Q: The target is a bacterial plasmid stabilization protein, with this sequence: MYRIIIKKRAKKFIDKLPKQEKLRLVTAIEELPNGSDIKKMKGHDDLMRLRVGDYRVVYTVDNGELIVLVIDAGNRGEIYNRY

The starting binder is a nanobody: QVQLQESGGGLVQAGGSLRLSCAASGRTEDVDVMGWYRQAPGKEREFVATINLGGSTNYADSVKGRFTISRDNAKNTVYLQMNSLKPEDTAVYYCAALEELVLGPGPLPPEYMIYWGQGTQVTVSS

Predicted complex (target, then binder):
Amino acid sequence: MYRIIIKKRAKKFIDKLPKQEKLRLVTAIEELPNGSDIKKMKGHDDLMRLRVGDYRVVYTVDNGELIVLVIDAGNRGEIYNRY
Amino acid sequence: QVQLQESGGGLVQAGGSLRLSCAASGRTEDVDVMGWYRQAPGKEREFVATINLGGSTNYADSVKGRFTISRDNAKNTVYLQMNSLKPEDTAVYYCAALEELVLGPGPLPPEYMIYWGQGTQVTVSS
């Protein structure tokens, strides 16, 4: 069981979402590092991407400490342009 | 910027109790997780307990059933009630805080905490 730390940038995005979308996104994040729509991000060592509908969640995994560090979240376009 | 100030440390005999307090000040509106860590002489700083804004708690196995973390959100203060103290509980106890949201059970390693207090000494004599 991994603890999940949601960094400030990601938290700010999540907090702006309508209740229903926030619940959907948080539920998917809670399953990390497991999940069905996960990919390694091109050109960024150790960065992973979780897709939830139109949302993207950028994270890293520390398997030694069993930590998922959620670095960022946004819409598809925002994350594509940023990473 | 968040400032943390611990109090309540001291000398106590084994089997005794102490209550630690940690008051947060500054830009506290973003602080979600507060917790306690400890460092004994010659050892690494270790997780003791955390509590989030919603009241969800996590404890190190070595303190479960003896220590209770609690929080007063109106005062931005977190407490650690330490009962049935043992000599191995002797350490400097540090308050720590995060602005980030933390989910899931289990320990939160100290390298992930952002804000730290100065520490308060707890000494448990046999």

Where does it sit on the target?

A: Its CDR3 loop lies along the target strand running from R3 to K7. The site also includes the target's helical K8, K11, K12 and E30, strand residues D62, I67 and L69, and E65 in a loop. Numbering is sequential along each chain, with no antibody scheme. All structures here are computed, and every verdict on binding is a prediction from a modeled interface score, not a measurement.

Q: With the starting nanobody as the baseline, what does L101V do?

A: The score is essentially unchanged, so the baseline stays. Valine at this CDR3 position keeps the backbone hydrogen bond with target I6 and the packing against K11, but gives up leucine's packing on I6. That extra reach seems dispensable.

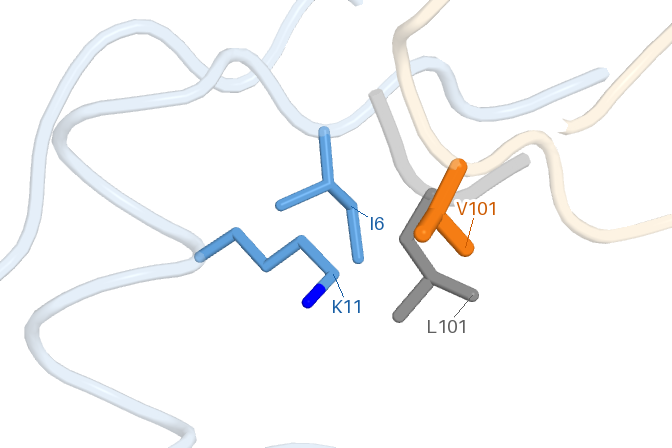
L101V beside target I6 and K11, with the old side chain gray, the new one orange and target residues blue. Here and below, any dashes link polar atoms that lie close in one sampled model; only those that persist from model to model count as bonds in the text.

Q: And Y112L, further along CDR3?

A: It is a predicted loss. Tyrosine rests against target I5 and I67 and hydrogen-bonds to D62. Leucine has neither the ring nor the hydroxyl, which may explain the result, though the variant has no reliable modeled complex to inspect.

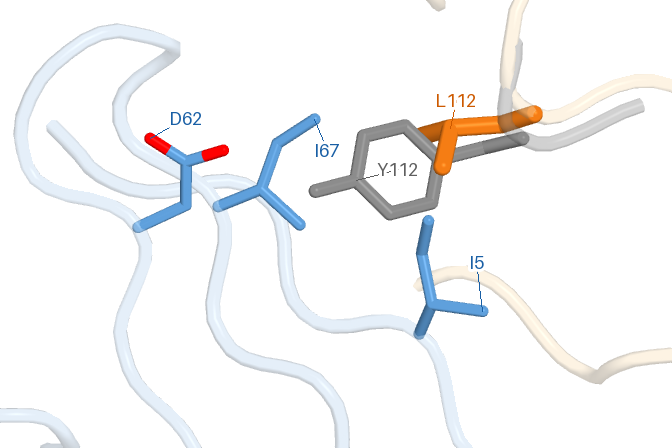
Y112L with target I5, D62 and I67.

Q: How does G106H/Y112R fare?

A: The pair is inferior by the score. In the baseline, binder G106 hydrogen-bonds through its backbone to target R3, while Y112 covers the hydrophobic target residues I5 and I67. A charged arginine may suit that patch poorly, but the variant's placement is uncertain and the two effects cannot be separated.

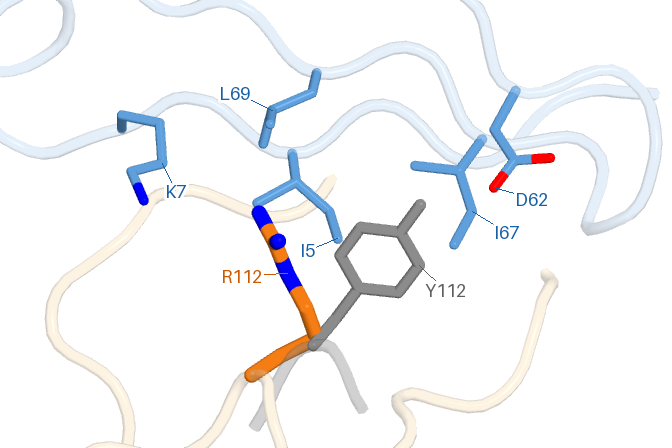
Y112R among target I5, K7, D62, I67 and L69.

Q: What about P107L?

A: It is expected to hurt. This CDR3 proline only grazes target R3, yet with leucine the nanobody cannot be placed with confidence. So slight a contact explains little; proline's rigid ring may be helping to shape the loop.

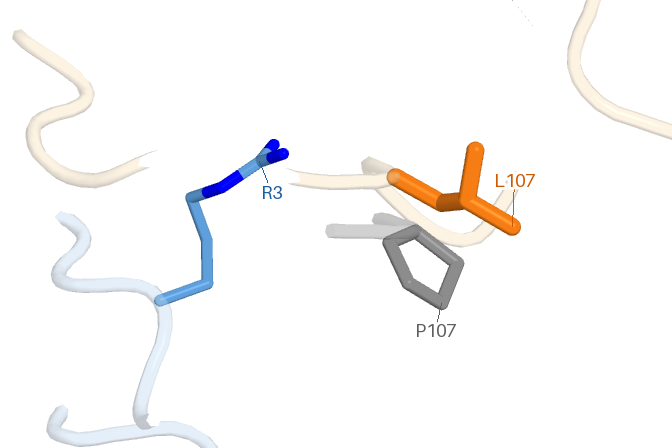
P107L near target R3.

Q: What happens with E100M?

A: The prediction is a loss. The CDR3 glutamate lies against target I5, I6 and K7 and forms a salt bridge with K7. Methionine remains long but has no charge to pair with the lysine, and no dependable binding geometry emerges.

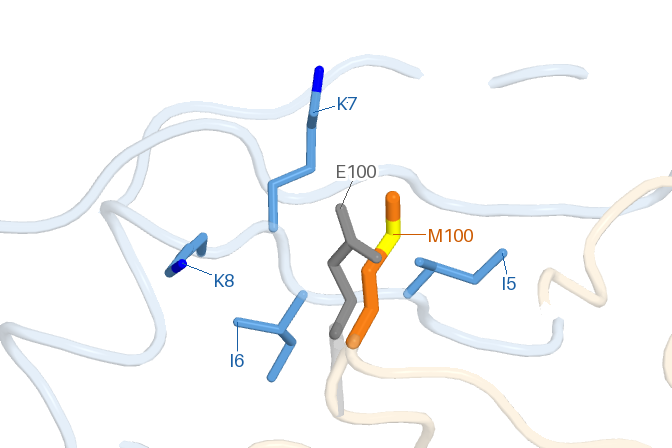
E100M alongside target I5, I6, K7 and K8.

Q: And E100A at the same position?

A: That is a predicted gain, and it becomes the baseline. Alanine gives up the salt bridge and only brushes the target strand. Elsewhere, D30 in the binder's CDR1 gains salt bridges with target K8 and K12, binder V102 meets target R3, and binder P105 leaves target M1. Since methionine also removes the charge, small size is the likelier advantage, perhaps letting the nanobody settle differently.

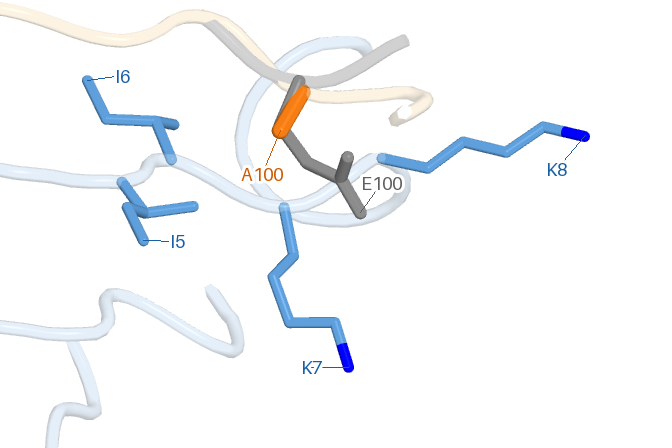
E100A alongside target I5, I6, K7 and K8.

Q: What does L101V/E111K do on that background?

A: It is superior by the score, and both substitutions carry forward. Binder E111 sits near target E65, a like charge, whereas lysine forms a salt bridge with target D62. Valine keeps the backbone bond to target I6, while the binder's D30 and V102 lose their contacts with target K12 and R3, respectively. L101V alone is neutral in the starting design, so the charge reversal is the probable cause, although no variant isolates it.

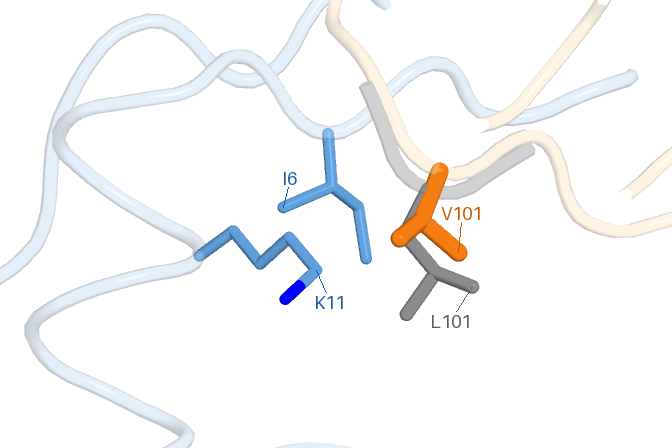
L101V with target I6 and K11.

Q: How about L103D?

A: It brings a large predicted loss. This CDR3 leucine packs against target I4 and I6. Aspartate retains the backbone bond and packing with I4 but loses I6, and binder L108 comes away from target I5. Placing a charge against hydrophobic side chains probably costs favorable contact with water and returns little.

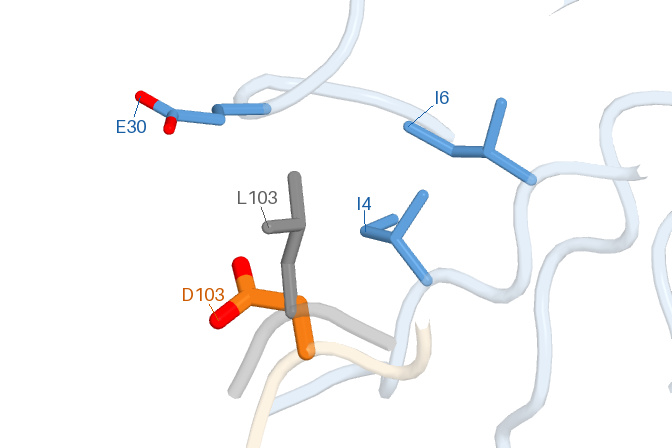
L103D with target I4, I6 and E30.

Q: And its neighbor, G104P?

A: This one is inferior to the baseline by the score. Glycine's backbone hydrogen bond to target R3 gives way to simple packing, and binder L103 stops packing on target I4, although binder D30 regains target K12. Proline may restrict a backbone that needs glycine's freedom.

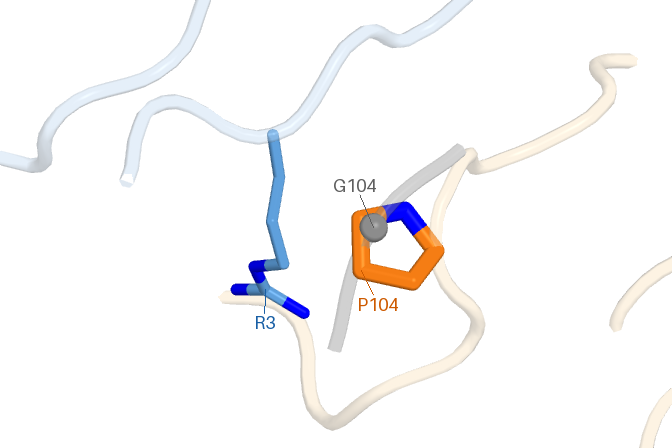
G104P next to target R3.

Q: What about G104W?

A: It is expected to hurt badly. Where glycine bonds to target R3, tryptophan leaves no trustworthy picture of the complex. Taken with proline, it suggests that this position has little room or needs backbone angles that glycine adopts most easily.

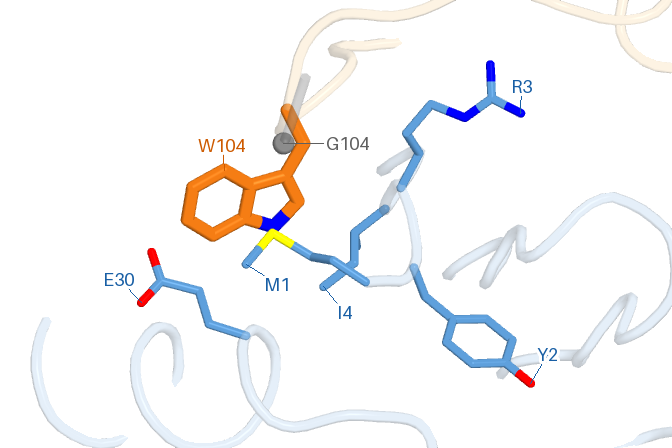
G104W with target M1, Y2, R3, I4 and E30.

Q: How does L103W/Y112L compare?

A: Together they give a predicted loss. Tryptophan keeps target I4 and I6 and also reaches V26, I29 and E30. Leucine at 112 still touches target I5 and I67 but lacks the hydrogen bond to D62, and binder L108 loses target I5. Y112L is unfavorable alone, so tryptophan's own effect remains unclear; its added contacts do not rescue the pair.

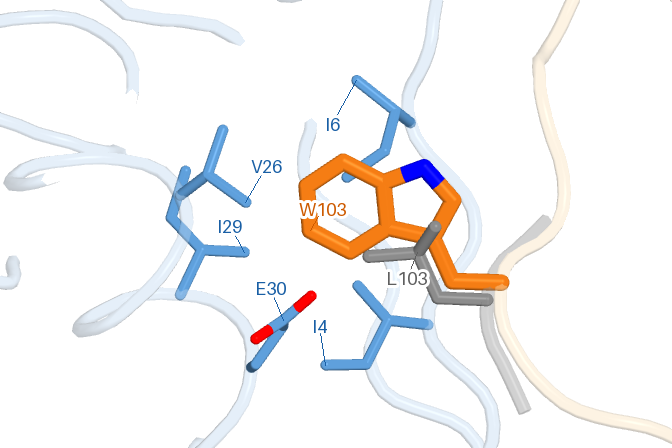
L103W among target I4, I6, V26, I29 and E30.

Q: What does V101I do?

A: It scores about level with the baseline, so valine stays. Isoleucine restores packing on target I6, with a few contact shifts elsewhere. Leucine, valine and isoleucine all keep the backbone bond to I6 and touch target K11, which may be all this position needs.

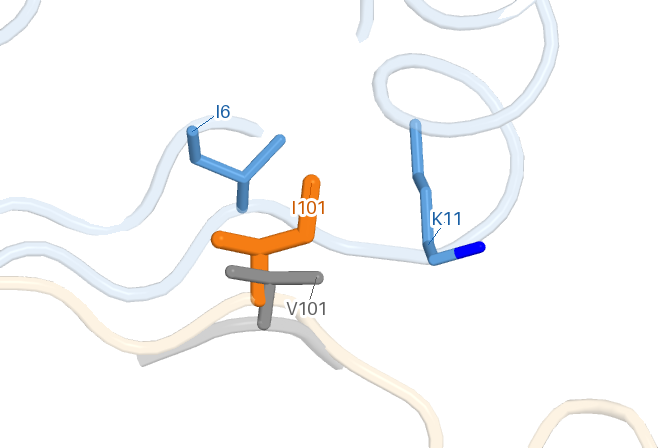
V101I beside target I6 and K11.

Q: And P109L?

A: The substitution is expected to hurt. This CDR3 proline sits against target E65 and I67, while leucine retains only E65. Binder R27 also comes near the like charge of target K8, though binder D30 picks up target K12. Losing the I67 contact and proline's stiffness could both contribute.

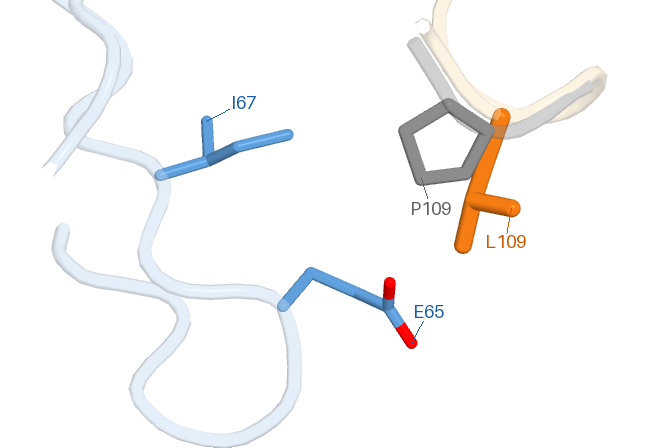
P109L with target E65 and I67.

Q: What comes of G106W?

A: A predicted gain, making this the new baseline. Glycine's backbone bond to target R3 disappears and tryptophan makes no consistent target contact, so its own contacts do not explain the result. Binder E99, however, gains a backbone hydrogen bond and a salt bridge with target K8, and binder D30 pairs with target K12. An indirect effect on loop shape is plausible.

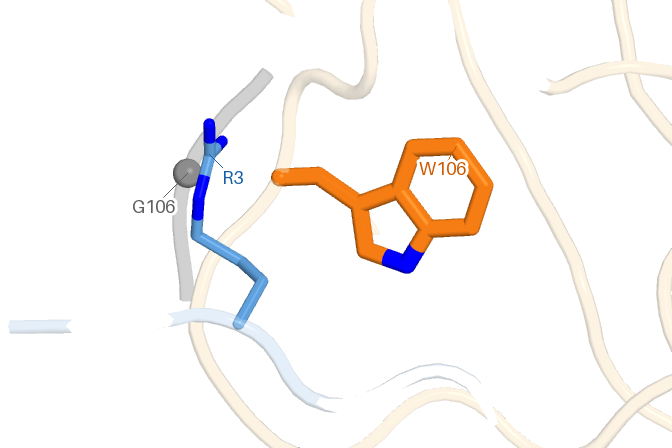
G106W near target R3.

Q: How does E99S fare from there?

A: It is inferior by the score. The CDR3 glutamate holds target K8 through both backbone and charge, whereas the short, neutral serine hardly reaches it. The bridge from binder D30 to target K12 and the contact of binder L108 with target I67 also go. The acid appears to help anchor the loop.

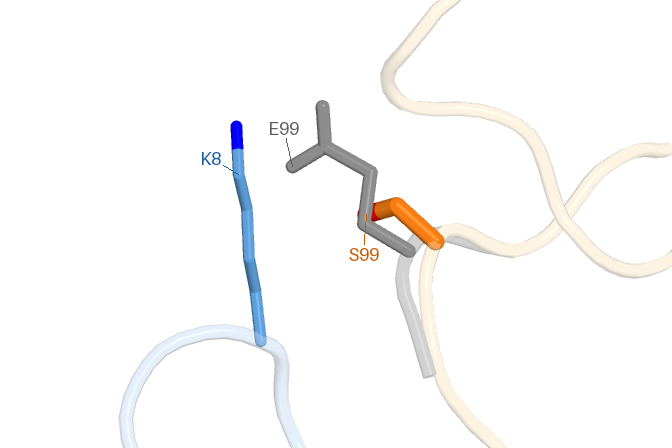
E99S beside target K8.

Q: And E99W?

A: Here the predicted loss is large, and the nanobody has no well-defined position on the target. Tryptophan cannot replace the salt bridge with target K8, and its bulk may also obstruct the backbone's approach, which would explain a heavier penalty than serine's.

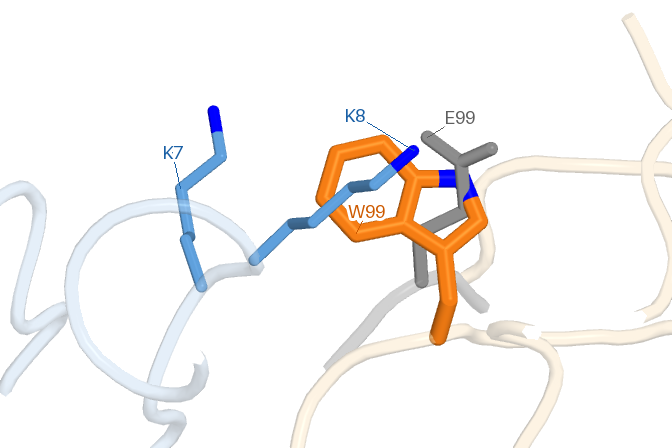
E99W with target K7 and K8.

Q: What about I114D?

A: It is expected to help, and it joins the baseline. Isoleucine, near the end of CDR3, has no lasting contact with the target, but aspartate forms a salt bridge with target K7. Binder A100 now packs against K7 too, while binder L108 loses target I67. The gain probably comes from giving that lysine an acidic partner while position 100 stays small.

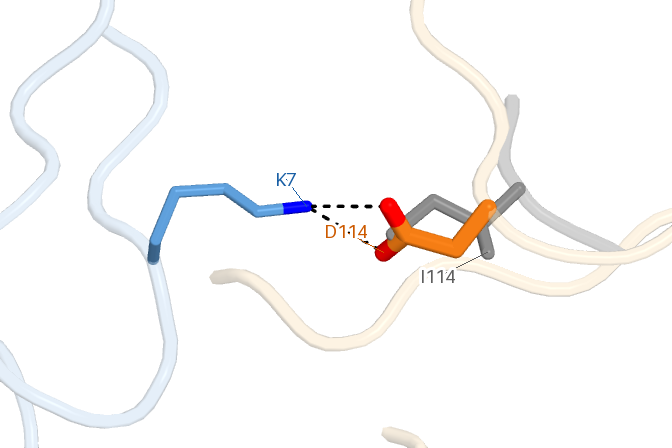
I114D beside target K7.

Q: What does V102Y do?

A: It is far inferior by the score. The CDR3 valine only skims target I4. Tyrosine lies against target R3 and I5, and binder L108 loses its contact with R3. The ring may compete with the loop's own leucine for that surface, so more contact at one position need not mean a better fit.

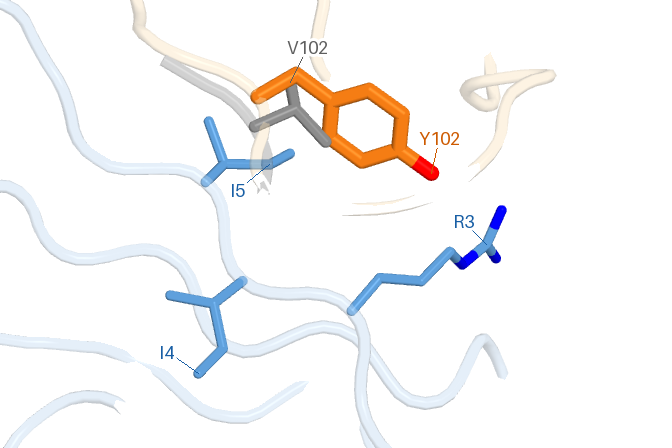
V102Y with target R3, I4 and I5.

Q: Which design ranks highest overall?

A: The one carrying E100A/L101V/G106W/E111K/I114D, a large predicted gain over the start, with a confidently modeled interface. Its sequence is: QVQLQESGGGLVQAGGSLRLSCAASGRTEDVDVMGWYRQAPGKEREFVATINLGGSTNYADSVKGRFTISRDNAKNTVYLQMNSLKPEDTAVYYCAALEAVVLGPWPLPPKYMDYWGQGTQVTVSS

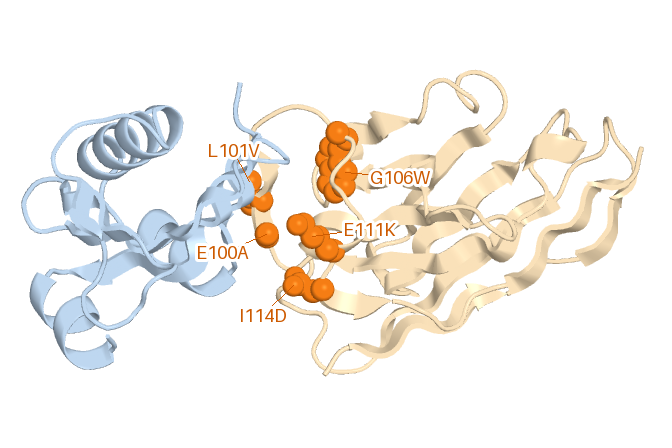
The whole final complex, with the target pale blue, the binder pale orange and side chains that differ from the start as orange spheres.

Q: What does this target want from a binder?

A: The predictions favor a CDR3 that pairs backbone to backbone with the target, through binder positions 99, 101 and 103 against target K8, I6 and I4. Hydrophobic packing supports that pairing: binder L103 covers target I4 and I6, binder L108 lies on target R3 and I5, and binder P109 meets target E65 and I67. Tyrosine suits position 112, covering target I5, I67 and L69 while hydrogen-bonding to D62. At 101, leucine, valine and isoleucine serve about equally.

Around that core, they favor complementary charges: acids at binder 30, 99 and 114 for target K7, K8 and K12, and probably lysine at 111 for target D62. They also prefer small residues at binder 100 and 102, glycine at 104 and proline at 107, with tryptophan at 106 apparently helping indirectly. The changes expected to hurt most are a negative charge at 103 and bulky aromatic side chains at 99, 102 or 104.